# Fitting a helical minibinder to a YbaB/EbfC family protein

How can a small protein cover a greasy surface while accommodating the charges around it? That was the problem posed by this site on a YbaB/EbfC DNA-binding family protein from Pseudonocardiaceae, where methionines, leucines and phenylalanines lay among glutamates and arginines. Everything said here about structure and binding came from computer predictions, with nothing measured.

The target sequence was: MSGVDRRNVDMLRNEFERQMTNFAENQKRINEVTATAVSPRRELSVTLGPQGTLMELNFLSSAYRRLAKNELSELVMKTIADARGKLNDQLAEIMTPMMPPGLDIKAVLEGKVSAEKLAPDESRLPALLRERLNRG

The starting binder, with 65 residues and two helices, was: MSEKEKREKKQKEIFKELYEASSELLEIYIEIQKKAPPGNSEKIYKSFRNDLFEIILVYFLKLLS

Each variant was made from, and compared with, the best design up to that point, called the parent sequence. Mutations were always in the binder, and the residues they contacted belonged to the target.

## E20Y

The first mutation, E20Y in helix 1, left predicted affinity about the same. Glu20 had formed a salt bridge with the target's Arg132, and tyrosine rested against that arginine instead. Either kind of contact seemed acceptable, and the parent sequence stayed.

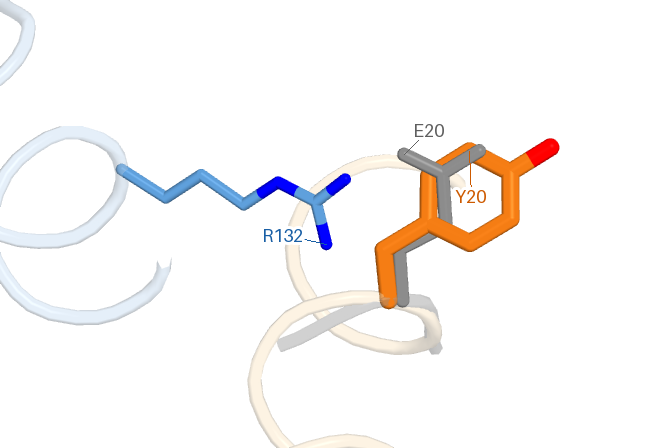
E20Y beside Arg132, with the old side chain gray, the new one orange and target residues blue. Dashes in these pictures mark polar contacts in a single prediction; some don't hold up in repeat predictions, and the text doesn't count them.

## I56S and F60L

Together, I56S and F60L in helix 2 ranked level with the parent sequence and were set aside. Ser56 kept isoleucine's contact with the target's Phe23 but lost Gln19. Leu60 preserved the hydrophobic contacts with Phe23, Ile30 and Met95 and added Met98, suggesting that this patch did not require an aromatic ring.

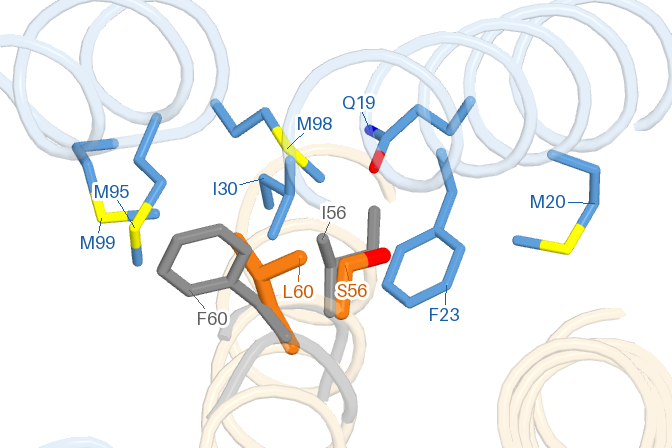
I56S and F60L with the target's Gln19, Phe23, Ile30, Met95 and Met98.

## F53S and E54W

The variant carrying F53S and E54W was predicted to bind better and became the parent sequence. In helix 2, Ser53 still met the target's Met99 and Pro100, giving up phenylalanine's contact with Met98. Glu54 had reached only Pro120, whereas tryptophan also lay against Pro100 and Leu118.

A broad indole suits proline rings and leucine, so it may have covered this surface more effectively. However, the mutations arrived together, and the binder's Arg49 also gained a salt bridge to Glu15, so neither could take sole credit.

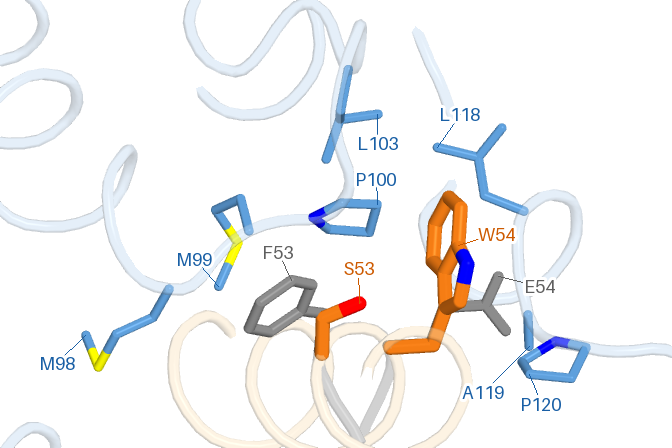
F53S and E54W with the target's Met98, Met99, Pro100, Leu118 and Pro120.

## L18V and K34Y

Predicted affinity hardly moved with L18V and K34Y, and neither was kept. Valine maintained leucine's contacts with the target's Met20 and Phe23. Tyr34 extended lysine's contact with Met1 to Asp5 and Val9, but the wider coverage brought no net benefit.

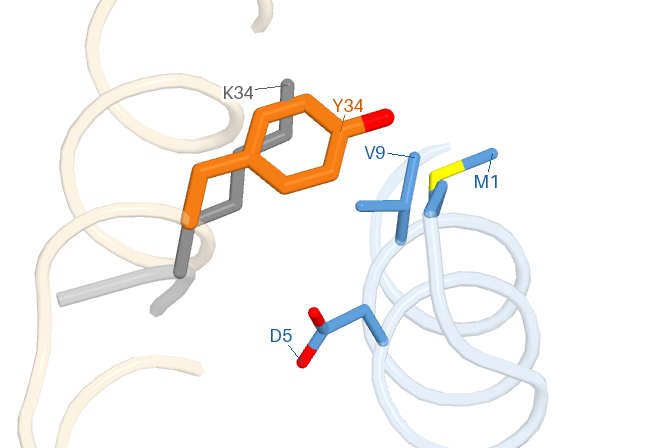
K34Y with the target's Met1, Asp5 and Val9.

## F15Y and Y45F

Combining F15Y and Y45F made no clear difference to the ranking, so the parent sequence stood. Residue 15 gained a hydroxyl and still lay against the target's Met20, Phe23 and Ala24. Residue 45 lost its hydroxyl and its hydrogen bond to Glu15, while remaining against Met11 and Glu15. That bond appeared dispensable in this pairing.

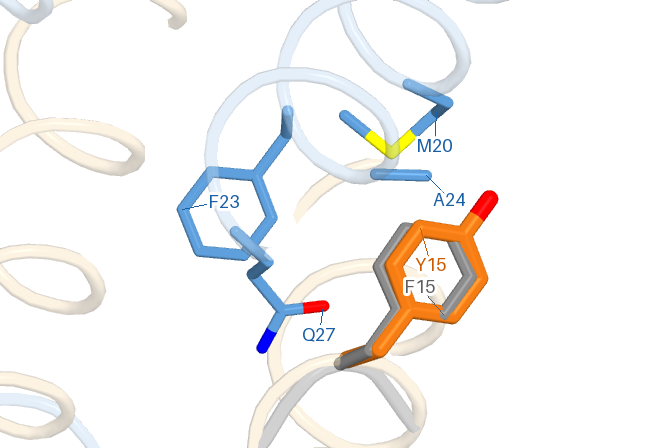
F15Y with the target's Met20, Phe23, Ala24 and Gln27.

## K62H

K62H, near the end of helix 2, was neutral in the predictions and was dropped. Neither lysine nor histidine held a persistent contact with the target in this comparison, which probably explained the indifference.

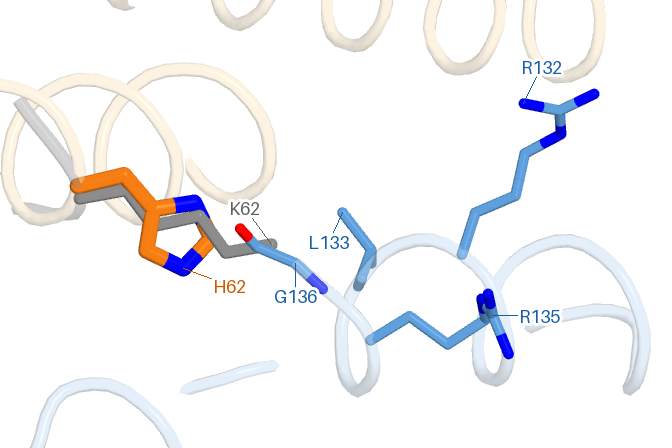
K62H with the target's Arg132, Leu133, Arg135 and Gly136.

## Y59R and L64A

With Y59R and L64A, the binder ranked much as before, and the pair was not adopted. Arg59 retained tyrosine's contact with the target's Phe23 and added a salt bridge to Glu122. Ala64 still reached Leu91, as leucine had. The new ion pair either added little or was offset by the smaller hydrophobic side chain.

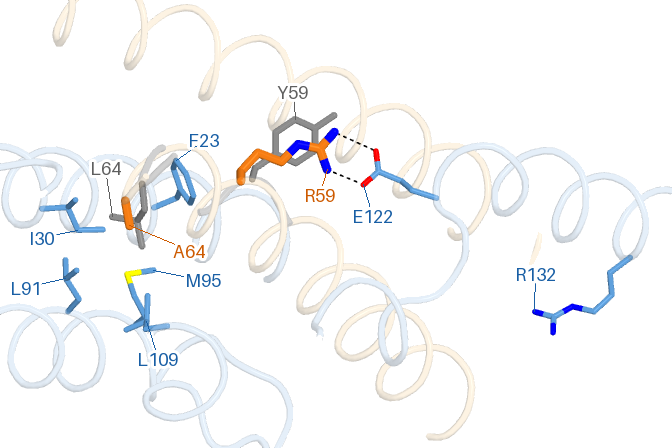
Y59R and L64A with the target's Phe23, Leu91 and Glu122.

## Y59W and L61E

Y59W with L61E also left predicted binding essentially unchanged, and the parent sequence remained. Tryptophan only grazed the target's Phe23, which tyrosine had contacted. Glu61 kept leucine's partners, Val108 and Ala115, added Ser114 and hydrogen-bonded to the Ala115 backbone. That bond may have compensated for placing a charge beside nonpolar residues.

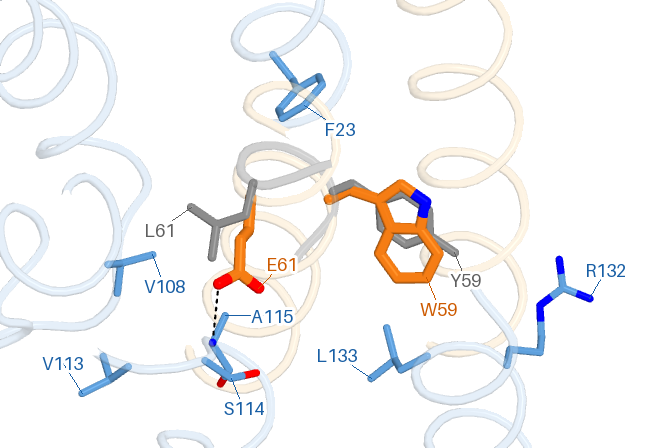
Y59W and L61E with the target's Phe23, Val108, Ser114 and Ala115.

## D51Y and L52A

The variant with D51Y and L52A ranked alongside the parent sequence and went no further. Asp51 had lacked a stable partner, while tyrosine reached the target's Pro120, Glu122 and Leu125. Shortening Leu52 nearly removed its contact with Gln19, and the binder's Arg49 lost its salt bridge. Gains and losses may have cancelled.

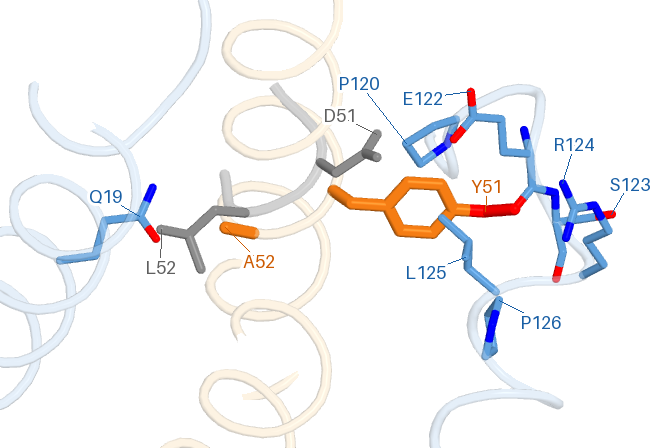
D51Y and L52A with the target's Gln19, Pro120, Glu122 and Leu125.

## L57N

Predicted affinity fell with L57N, which was rejected. Leu57, in helix 2, had nestled against the target's Met99 and Leu103, and asparagine kept only Met99. The binder's Ser53 and Trp54 also lost hold of Pro100. An amide is costly to strip of water without a hydrogen-bond partner, so it probably suited this oily patch poorly.

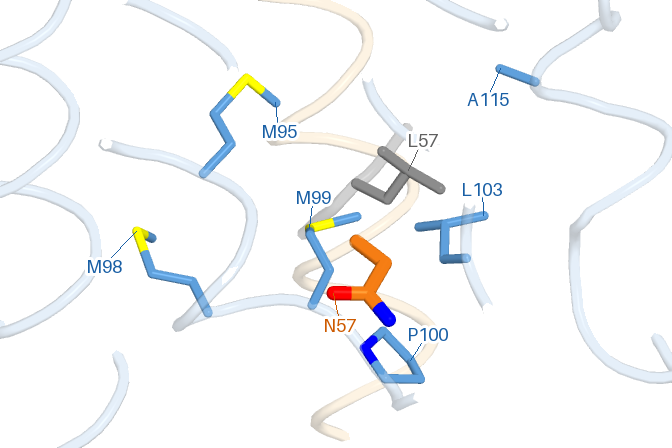
L57N with the target's Met99, Pro100 and Leu103.

## S41D

S41D had no appreciable effect on the ranking and was not retained. Serine had touched the target's Asn8, and aspartate added a hydrogen bond to it. Such a bond may merely have replaced one with water.

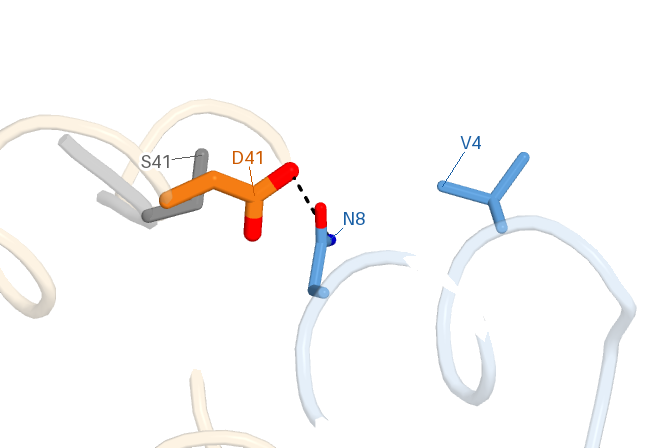
S41D with the target's Val4 and Asn8.

## Y45R

Predicted affinity rose with Y45R, and this variant became the parent sequence. Tyr45, in helix 2, had contacted the target's Met11 and hydrogen-bonded to Glu15. Arginine instead lay along Met11 and Leu12, with no salt bridge to Glu15. Elsewhere, the binder's Arg7 and Tyr19 gained hydrogen bonds to Asn31 and Glu17.

Phenylalanine here had brought no gain in its paired variant, so losing the hydroxyl seemed an insufficient explanation. Arginine's flexible carbon chain may have fitted the target helix better while leaving its charge solvated. The mutation was isolated, but its mechanism remained an inference.

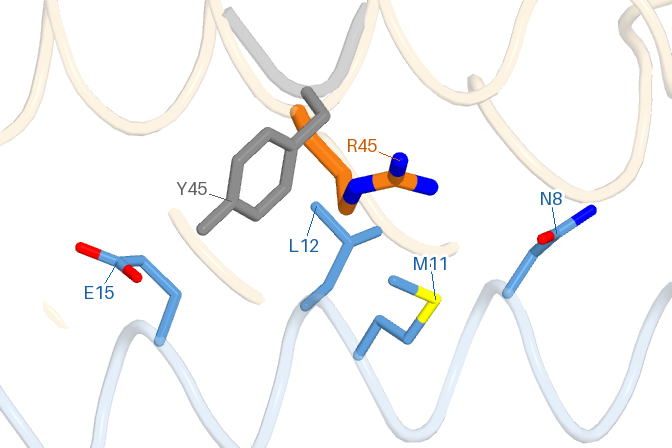
Y45R with the target's Asn8, Met11, Leu12 and Glu15.

## E20G and L57Y

E20G and L57Y together were predicted to bind about as well as the parent sequence, which was kept. Residue 20 scarcely reached the target's Arg132 before or after. Tyr57 retained leucine's contacts with Met99, Leu103 and Ala115, added Ile105 and Val108, and hydrogen-bonded to the Ala115 backbone. Unlike asparagine, tyrosine offered a large nonpolar face, which may explain why it was tolerated.

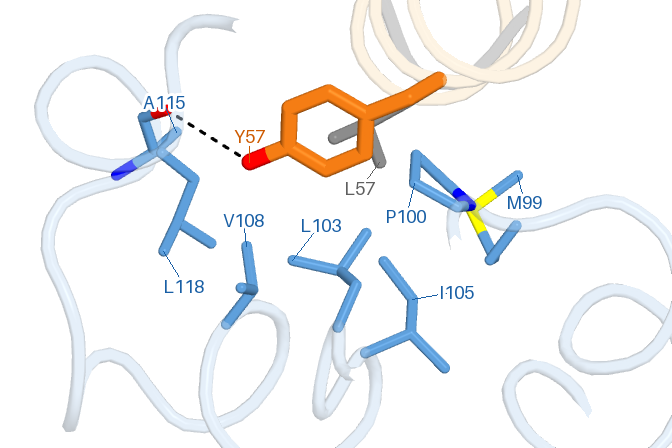
L57Y with the target's Met99, Leu103, Ile105, Val108 and Ala115.

## L63M

The ranking held steady with L63M, and leucine stayed. Methionine met the same target residues, Gln27 and Ile30, although a backbone hydrogen bond to Gln51 disappeared. Either hydrophobic side chain seemed to serve at this end of helix 2.

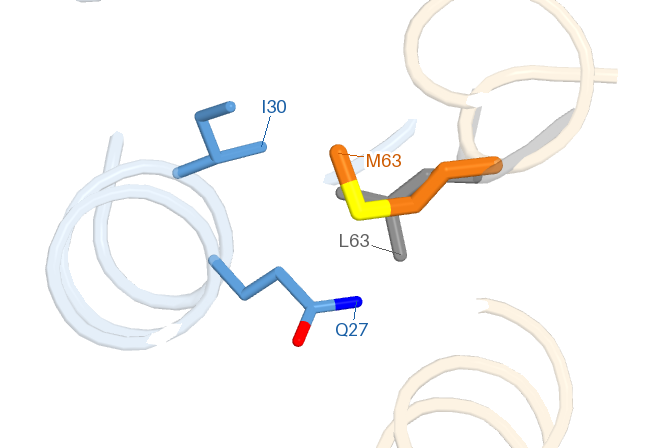
L63M with the target's Gln27 and Ile30.

## L18M

The same substitution in helix 1, L18M, ranked worse and was discarded. Methionine kept leucine's partners, the target's Met20 and Phe23, so its own contacts did not explain the result. However, the binder's Phe15 lost Met20, and Arg7 and Gln11 lost Asn31. Since valine had been tolerated in a pair, a longer, unbranched side chain may have disturbed how the helix sat.

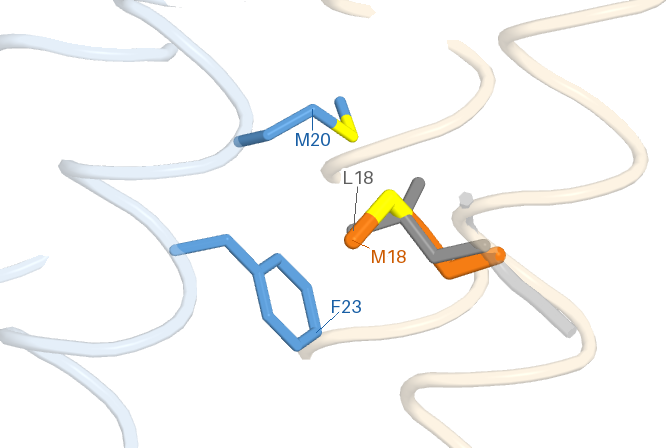
L18M with the target's Met20 and Phe23.

## R49A and L61Q

The variant with R49A and L61Q was predicted to bind worse and was not carried forward. Arg49 had made a salt bridge to the target's Glu15 and hydrogen bonds to Gln19 and the Pro97 backbone, whereas alanine merely touched Glu15. Gln61 traded leucine's Val108 contact for hydrogen bonds to the Val113 and Ala115 backbones.

Because glutamate at 61 had been tolerated earlier, losing the arginine network was the likelier cause, although no variant separated the two.

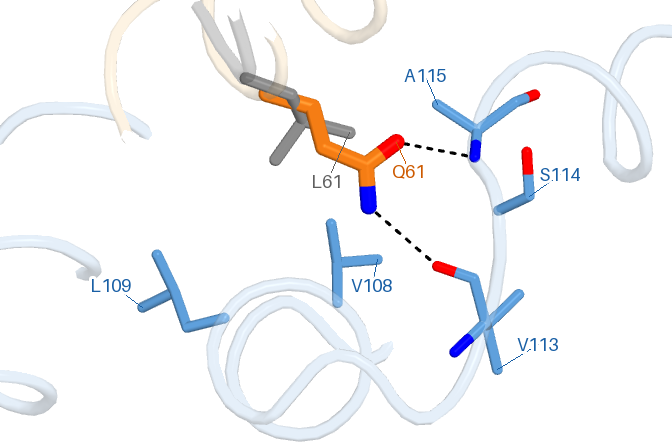
L61Q with the target's Val108, Val113 and Ala115.

## W54P and Y59W

Predicted affinity fell with W54P and Y59W, leaving the parent sequence in place. Pro54 kept the target's Leu118 and Ala119 but lost tryptophan's contacts with Pro100 and Pro120. Trp59 settled against Phe23, which tyrosine now only brushed. Y59W had appeared in a neutral variant before, so suspicion fell on proline, which both removed the indole and could strain helix 2.

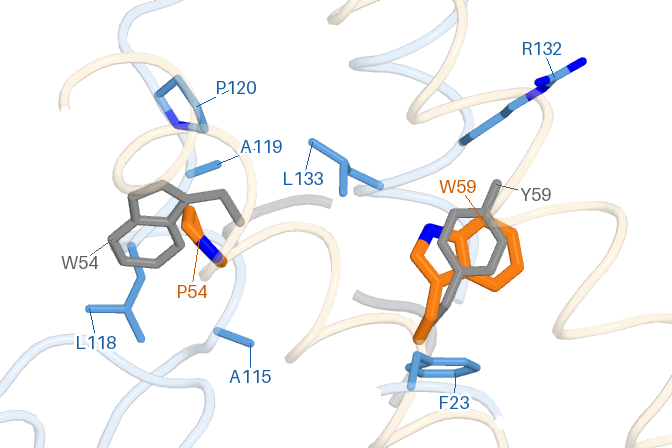
W54P and Y59W with the target's Phe23, Leu118, Ala119 and Pro120.

## S23R

S23R, in helix 1, ranked on a par with the parent sequence and was left out. Arginine lay against the target's Phe16, which serine had hardly reached, but the binder's Tyr19 lost its hydrogen bond to Glu17, possibly offsetting any gain.

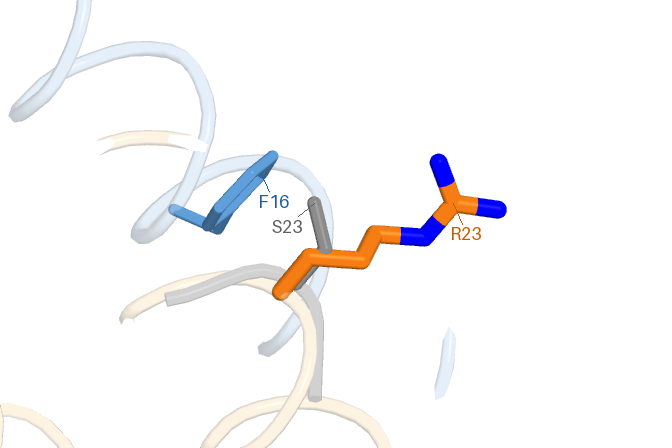
S23R with the target's Phe16.

## What the predictions favored

The best design carried Y45R, F53S and E54W. It ranked far better than the start, and its interface was predicted with confidence.

Its sequence was: MSEKEKREKKQKEIFKELYEASSELLEIYIEIQKKAPPGNSEKIRKSFRNDLSWIILVYFLKLLS

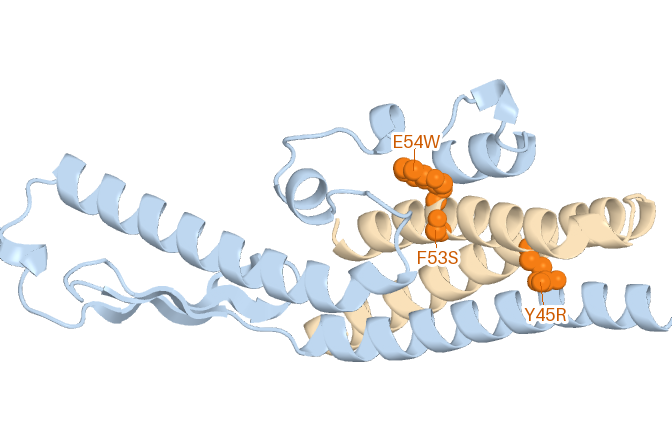
The final complex, with the target pale blue, the binder pale orange and side chains that differ from the start as orange spheres.

The predictions favored a hydrophobic core spanning both binder helices. In helix 1, Phe15, Leu18, Tyr19 and Leu26 covered the target's Leu12, Phe16, Met20 and Phe23, with a branched side chain preferred at 18. In helix 2, Leu57 and Phe60 met the patch around Met95, Met99 and Leu103, and both positions appeared to accept other large, mostly nonpolar side chains. Tryptophan at 54, introduced with serine at 53, spanned the target's Pro100 and Pro120.

Around that core, the models favored arginine at binder position 45, along the target's Met11 and Leu12, and probably at 49, bonding to Glu15 and Gln19. Extra contacts from positions 23, 34, 41 and 51 brought no net gain in the variants tried. The substitutions to avoid were asparagine at 57 and methionine at 18 and, less certainly because they came in pairs, proline at 54 and alanine at 49.